# Mutational Analysis of a Nanobody Designed Against a DUF952 Protein

The target was a DUF952 domain-containing protein from Alphaproteobacteria.

Target sequence: MIENTPEFVYRLASAEEWRQAQETGALPRRDIDVKDGYFHLSTREQALKTARLHFAGATDLVALEIPLAAIADKVKFELAPKRGEAFPHYHGDLLSSHVRKAIRLEPNGAAFSFGGDQ

Starting nanobody, numbered sequentially along its chain: QVQLQESGGGLVQAGGSLRLSCAASGNSISRYIVGWYRQAPGKEREFVASIDSGGKTNYADSVKGRFTISRDNAKNTVYLQMNSLKPEDTAVYYCAVIVLYSGGRAYIVTYWGQGTQVTVSS

Computed backbone of the complex, before any changes:
């Protein structure tokens, strides 16, 4: 049994999605979130691989940093068999007020790295 | 297993200050995330502030600039300094320790204190 509690979880979003969420107060669900019934989130390390696998070529990608403590009562970590590790799934409405900051993900060849804050 | 005891609540006039304490026993909390939450009558419990093992802090927007979370690992205690209190801050305040257990099936356990009442009069 391993206790390795991440302080933050991340939602990948376009800069436009984040801008709109700041106006409306809520982050939109994507098709996969609607299908599965929860928001798909990532740990910091998971976020970079997710960006490489599913957002390749994006130039406006941000990682929305969310303190786990702010949403922990509705987070479940569940195994994603294709990825071989547990991912944080958030079963509530994800609000712009949950986000501590937005961090630009900068393309670096075929991959991404965390850039400066926005 | 961790047991948490809040103290420091009370009645205060708007604009005043209070300092809440969350004393932990049973286990050290120095490596865990500790949070403060509050629940007003008829509302859901909401996040107020958190501090991680490295001292990084996070605050709800409604309390930024007025509240300060801190920890004293030698005393196994976390504090919430509440300044410029408003009637809207009236609530029962809870501290909590958040632990993610992993290895097989990952799951979160949250250890809650019993709460302390804060009442801010206008």

Every structure and binding outcome described here was predicted by computation, and none was measured.

## 1. D52T and K56S

The first candidate carried D52T and K56S in CDR2 and outperformed the starting design in silico by a wide margin. Both original residues had faced like charges: the binder's D52 lay against target E7, and its K56 rested on target F8 and R100. T52 kept the packing on E7, while S56 left its old partners and hydrogen-bonded to E7, as did the binder's N58. Binder Y32 and V99 shifted from target E3 to I2.

Relief of charge repulsion probably explained the gain, although neither mutation was tested alone. This candidate became the template, the best design so far and the basis for further mutations.

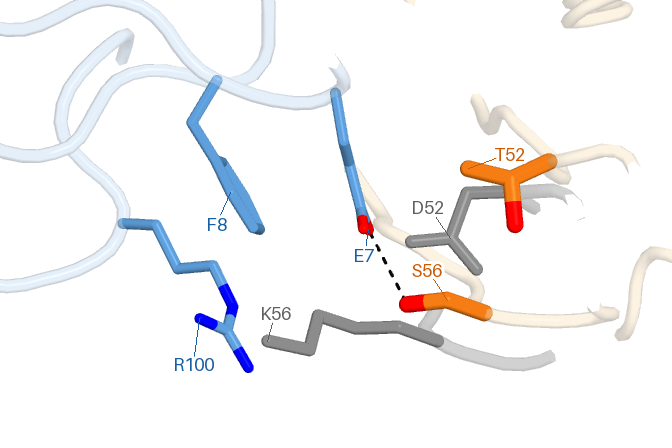
D52T and K56S beside target E7, F8 and R100, with old side chains in gray, new ones in orange and target residues in blue. Dashes in these pictures mark polar contacts in a single prediction; some don't hold up in repeat predictions, and the text doesn't count them.

## 2. I108L and T110V

The CDR3 mutations I108L and T110V were computed to be favorable. The binder's I108 had packed on a hydrophobic patch formed by target L68, V75 and F77. Leucine preserved these contacts and also reached target A72. V110 settled against the same alanine, where threonine had found no stable partner, while binder A106 loosened from target F77. Fuller nonpolar coverage of A72 was a plausible cause, and both mutations passed into the template.

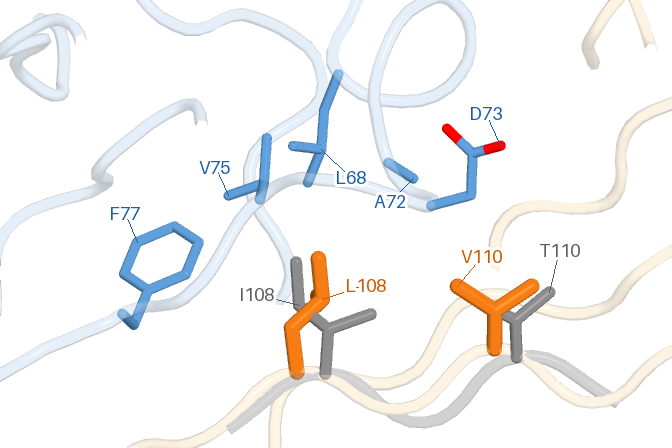
I108L and T110V with target L68, A72, D73, V75 and F77.

## 3. I98T and L100I

With I98T and L100I in CDR3, the candidate underperformed the template severely in silico. The smaller, more polar T98 kept target A72 but lost A69. The binder's L100 had packed on target T5 and F77, with a backbone hydrogen bond to T5. Isoleucine added packing on target E3 and P6 and moved the bond to E3. Poorer coverage of A69 or a displaced CDR3 backbone may have been responsible, and neither mutation was kept.

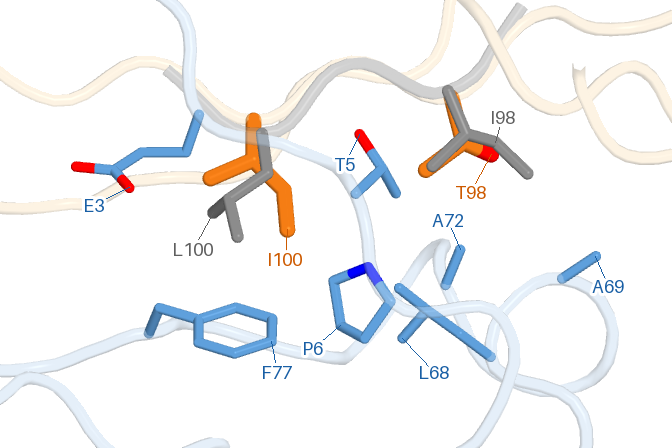
I98T and L100I among target E3, T5, P6, L68, A69, A72 and F77.

## 4. I98L and A106P

Combining I98L and A106P in CDR3 left the computed outcome essentially unchanged. L98 retained isoleucine's contacts with target A69 and A72 and extended to L68. P106 packed on target A86, whereas alanine had only grazed A86 and F77. Leucine thus appeared an acceptable substitute at binder position 98, but the added contacts brought no evident benefit and the template stood.

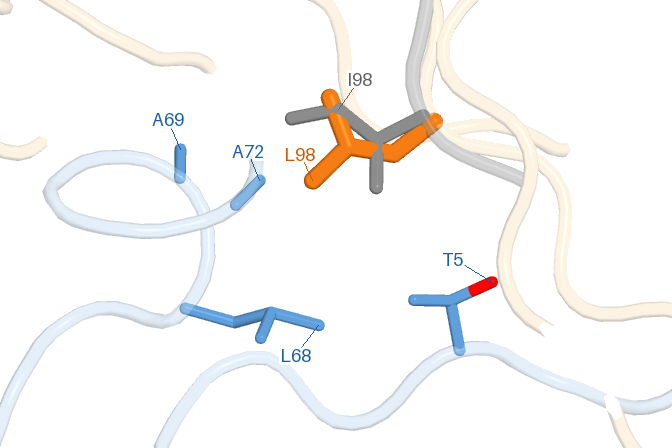
I98L near target T5, L68, A69 and A72.

## 5. T52Y and L108T

T52Y in CDR2, together with L108T in CDR3, was computed to be strongly unfavorable. Tyrosine packed on target E7, as threonine had. T108, however, left target L68 and barely reached A72, V75 and F77. The salt bridge from binder framework residue E44 to target K74 also disappeared. A short, polar side chain probably covered the hydrophobic patch poorly, though the bulky tyrosine could have contributed. The candidate was discarded.

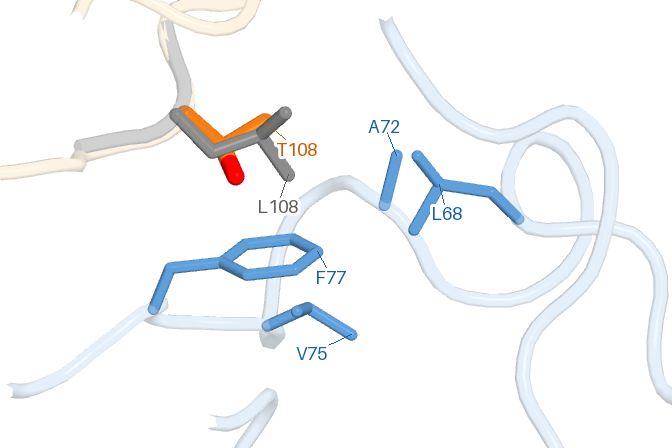
L108T facing target L68, A72, V75 and F77.

## 6. Y32E and A106P

The candidate bearing Y32E in CDR1 and A106P in CDR3 performed about as well as the template in silico. The binder's Y32 no longer had a stable partner in the template, and glutamate only brushed target T5. P106 again packed on target A86. Both positions seemed peripheral, and neither mutation was adopted.

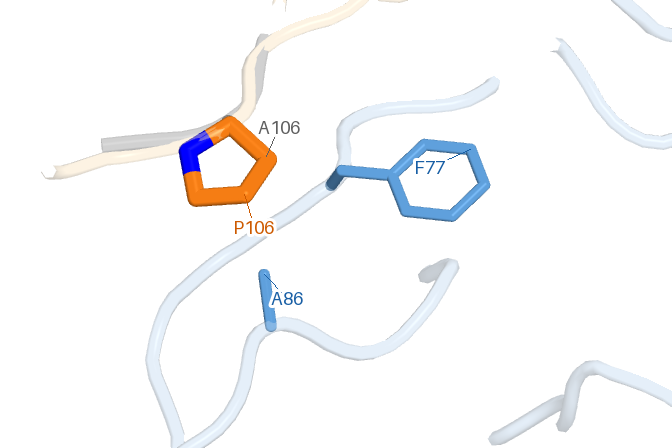
A106P beside target F77 and A86.

## 7. I33F and N58D

Introducing I33F in CDR1 and N58D in CDR2 proved highly unfavorable in the computation. In the template, binder I33 packed on target T5, while N58 lay on target P67 and hydrogen-bonded to E7 and R100. The candidate could not be placed on the target with confidence, so its contacts were unknown. Phenylalanine may have been too large, and aspartate would lack asparagine's hydrogen-bond donor while bringing negative charge near E7. The pair was rejected.

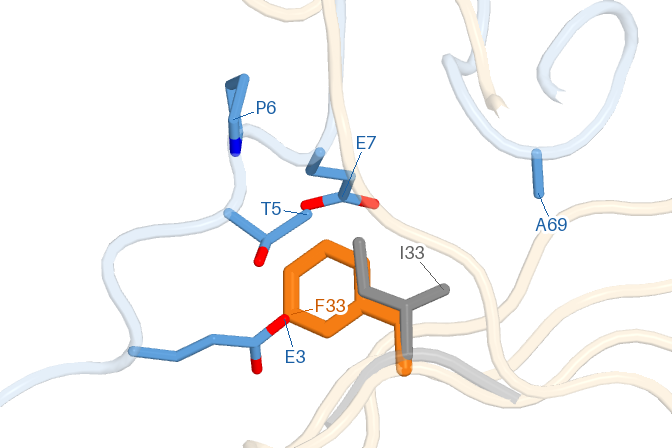
I33F overlaid on the template's pose, with target E3, T5, P6, E7 and A69.

## 8. S56H and Y107L

S56H in CDR2 and Y107L in CDR3 were computed to be neutral together. Histidine preserved serine's hydrogen bond to target E7 and added packing against it. L107 gave up the tyrosine's marginal contact with target F77. Binder position 56 apparently accepted a larger polar residue, and position 107 seemed to contribute little. The template was retained.

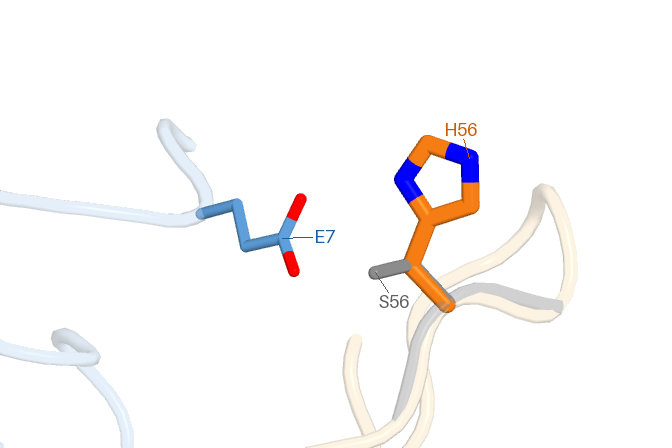
S56H next to target E7.

## 9. S53T and S102T

Pairing S53T in CDR2 with S102T in CDR3 made no appreciable difference in silico. Neither serine had held a stable contact, whereas T53 hydrogen-bonded to target E7 and T102 to the backbone of target I2. Binder R31 formed a salt bridge with target E3, and binder I33 and I98 gained packing on target E7 and L68, respectively. However, binder S56 and N58 lost their bonds to E7. Gains and losses may have cancelled, and the mutations were not carried forward.

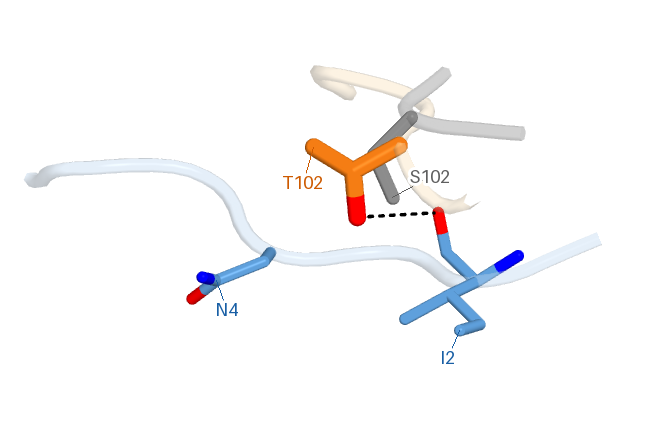
S102T near target I2 and N4.

## 10. R31K and L108S

The candidate with R31K in CDR1 and L108S in CDR3 underperformed the template in silico. Neither arginine nor lysine engaged the target consistently. S108 still touched target F77 and hydrogen-bonded to its backbone, but abandoned L68, A72 and V75. Binder I98 reached target L68, binder W112 reached target D73, and the backbone bond of binder L100 moved from target T5 to E3. These new interactions probably could not replace leucine's hydrophobic packing, and the pair was dropped.

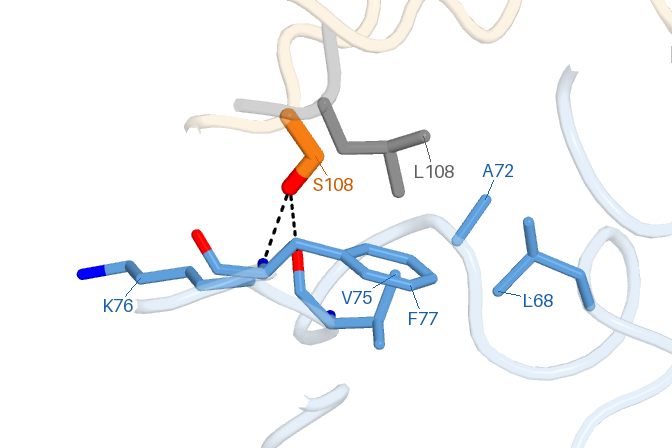
L108S with target L68, A72, V75, K76 and F77.

## 11. I98F and L108F

The aromatic CDR3 mutations I98F and L108F were computed to be unfavorable. F98 still packed on target A69 and A72, and F108 on target L68, A72, V75 and F77. Binder L100 even gained a backbone hydrogen bond to target E3. The contacts therefore did not explain the decline, although rigid rings might fit this surface less well than aliphatic chains. The template remained in place.

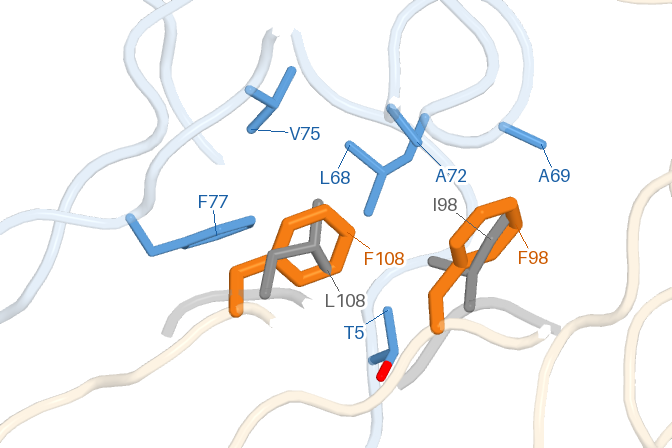
I98F and L108F against target T5, L68, A69, A72, V75 and F77.

## 12. I33N and L100T

I33N in CDR1, combined with L100T in CDR3, caused the candidate to underperform markedly in silico. No reliable binding orientation emerged. In the template, both original side chains packed on target T5, and L100 also reached F77. Polar replacements plausibly weakened this nonpolar packing, but their separate effects could not be resolved. Neither was kept.

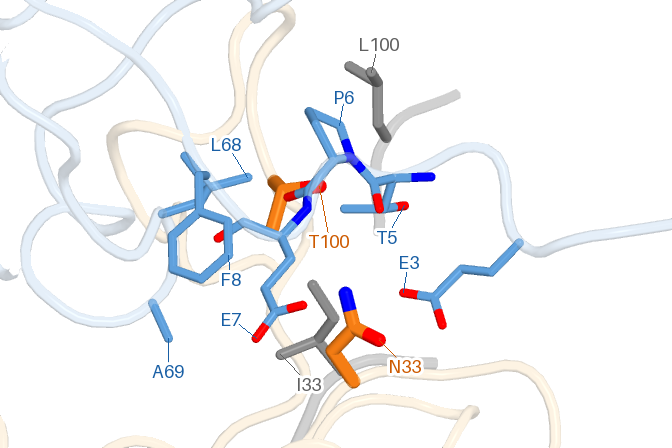
I33N and L100T superimposed on the template's pose, near target T5, P6, E7, L68 and A69.

## 13. S50I and L100D

The computation found S50I in CDR2 with L100D in CDR3 to be very unfavorable, and the position of the nanobody was again uncertain. The binder's S50 had only skimmed target A69, and isoleucine may have crowded that space. Aspartate would place a charge where leucine had lain against target T5 and the aromatic ring of F77, probably at a high cost in lost hydration. This candidate was set aside.

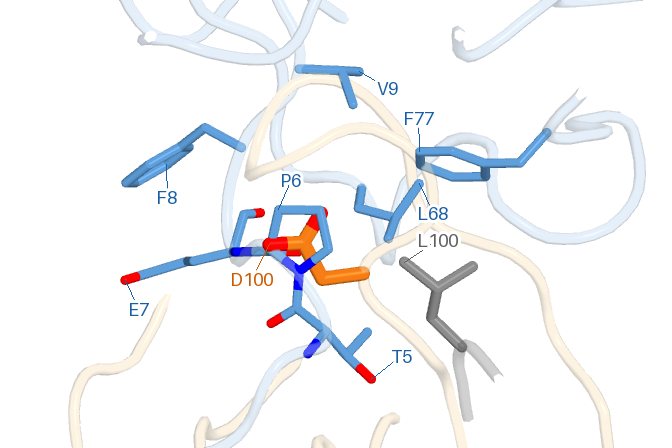
L100D laid onto the template's pose, among target T5, P6, F8, L68 and F77.

## 14. A106P and L108V

A candidate carrying A106P and L108V in CDR3 underperformed in silico. P106 packed on target A86 as before. V108 held only target F77, losing L68, A72 and V75, and the salt bridge between binder E44 and target K74 was lost. Because A106P had appeared in two neutral candidates, valine was the likelier cause: it was hydrophobic but apparently too short to span the patch. The template was unchanged.

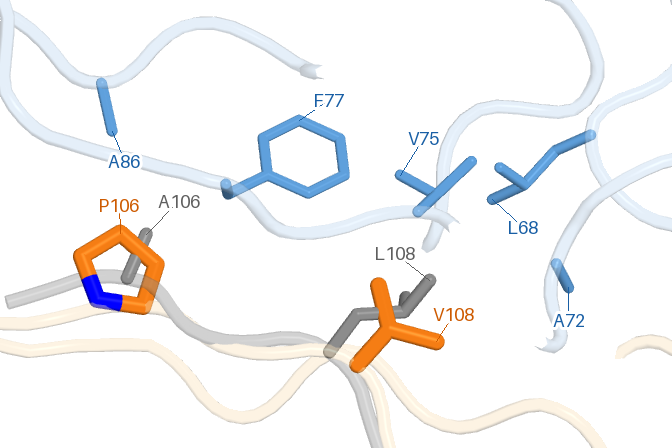
A106P and L108V with target L68, A72, V75, F77 and A86.

## 15. Y32H and S56N

With Y32H in CDR1 and S56N in CDR2, the candidate roughly matched the template in silico. H32, like the tyrosine, had no consistent partner. N56 maintained the hydrogen bond to target E7 and also packed on it, much as histidine had at that position. Hydrogen-bonding ability seemed to matter more there than size. Neither mutation was taken up.

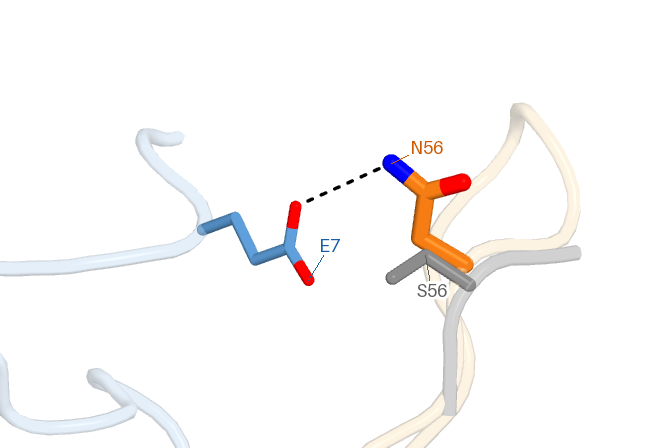
S56N beside target E7.

## 16. N58D and L100F

N58D in CDR2 and L100F in CDR3 were together computed to be deeply unfavorable, and yielded no trustworthy model of the complex. Aspartate might have suited target R100, but would likely repel target E7, to which the asparagine had also bonded. Phenylalanine may not have fitted leucine's place against target T5 and F77. Each position had figured in earlier large losses, so neither could be singled out, and both mutations were discarded.

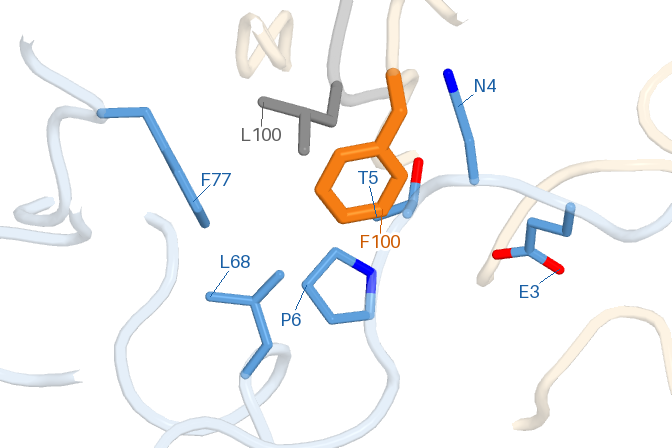
L100F placed on the template's pose, with target E3, N4, T5, P6, L68 and F77.

## 17. S102P and Y107Q

The CDR3 mutations S102P and Y107Q had little computed effect. Proline made a glancing contact with target M1, where serine had no stable partner, and glutamine lost the tyrosine's faint contact with target F77. This stretch of the binder's loop again appeared tolerant, and the template was kept.

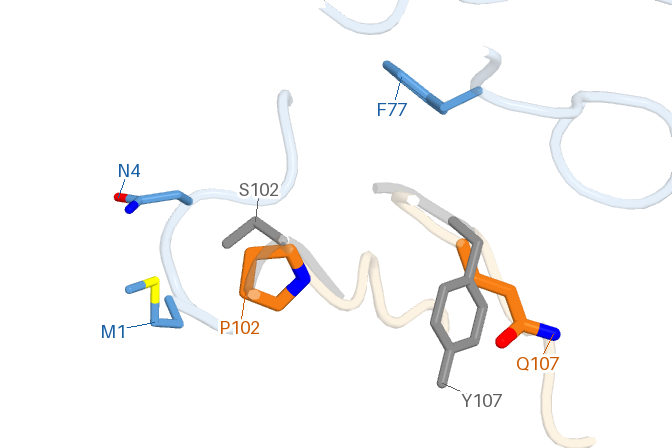
S102P and Y107Q near target M1, N4 and F77.

## The best design and the target's preferences

The best design was the second candidate, which carried D52T, K56S, I108L and T110V. It greatly outperformed the starting nanobody in silico, and its interface was predicted with confidence.

Final sequence: QVQLQESGGGLVQAGGSLRLSCAASGNSISRYIVGWYRQAPGKEREFVASITSGGSTNYADSVKGRFTISRDNAKNTVYLQMNSLKPEDTAVYYCAVIVLYSGGRAYLVVYWGQGTQVTVSS

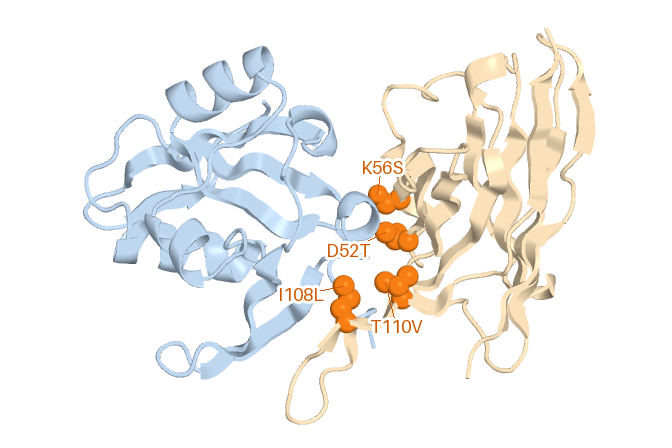
The final complex, with the target in pale blue, the binder in pale orange and the side chains that differ from the start as orange spheres.

The predictions favored medium-sized aliphatic side chains over the target's hydrophobic surface. The best design used leucine at binder position 108 to span target L68, A72, V75 and F77, and valine at 110 beside A72. Isoleucine or leucine at binder position 98 covered target A69 and A72, while binder L100 and I33 lay on target T5. In the binder's framework, Y37 and F47 rested on the target helix around A69, and E44 paired with target K74, although none of these was varied.

Near target E7 and R100, the predictions favored uncharged polar residues: threonine at binder position 52, serine, histidine or asparagine at 56, and asparagine at 58. Binder positions 32, 53, 102, 106 and 107 tolerated the changes tried, without computed gain.

Since mutations came in pairs, the features to avoid were inferred. They were like charges facing target E7 or R100, shorter or polar residues at binder positions 98 and 108, phenylalanine at both together, and the tested replacements of binder I33, N58 and L100.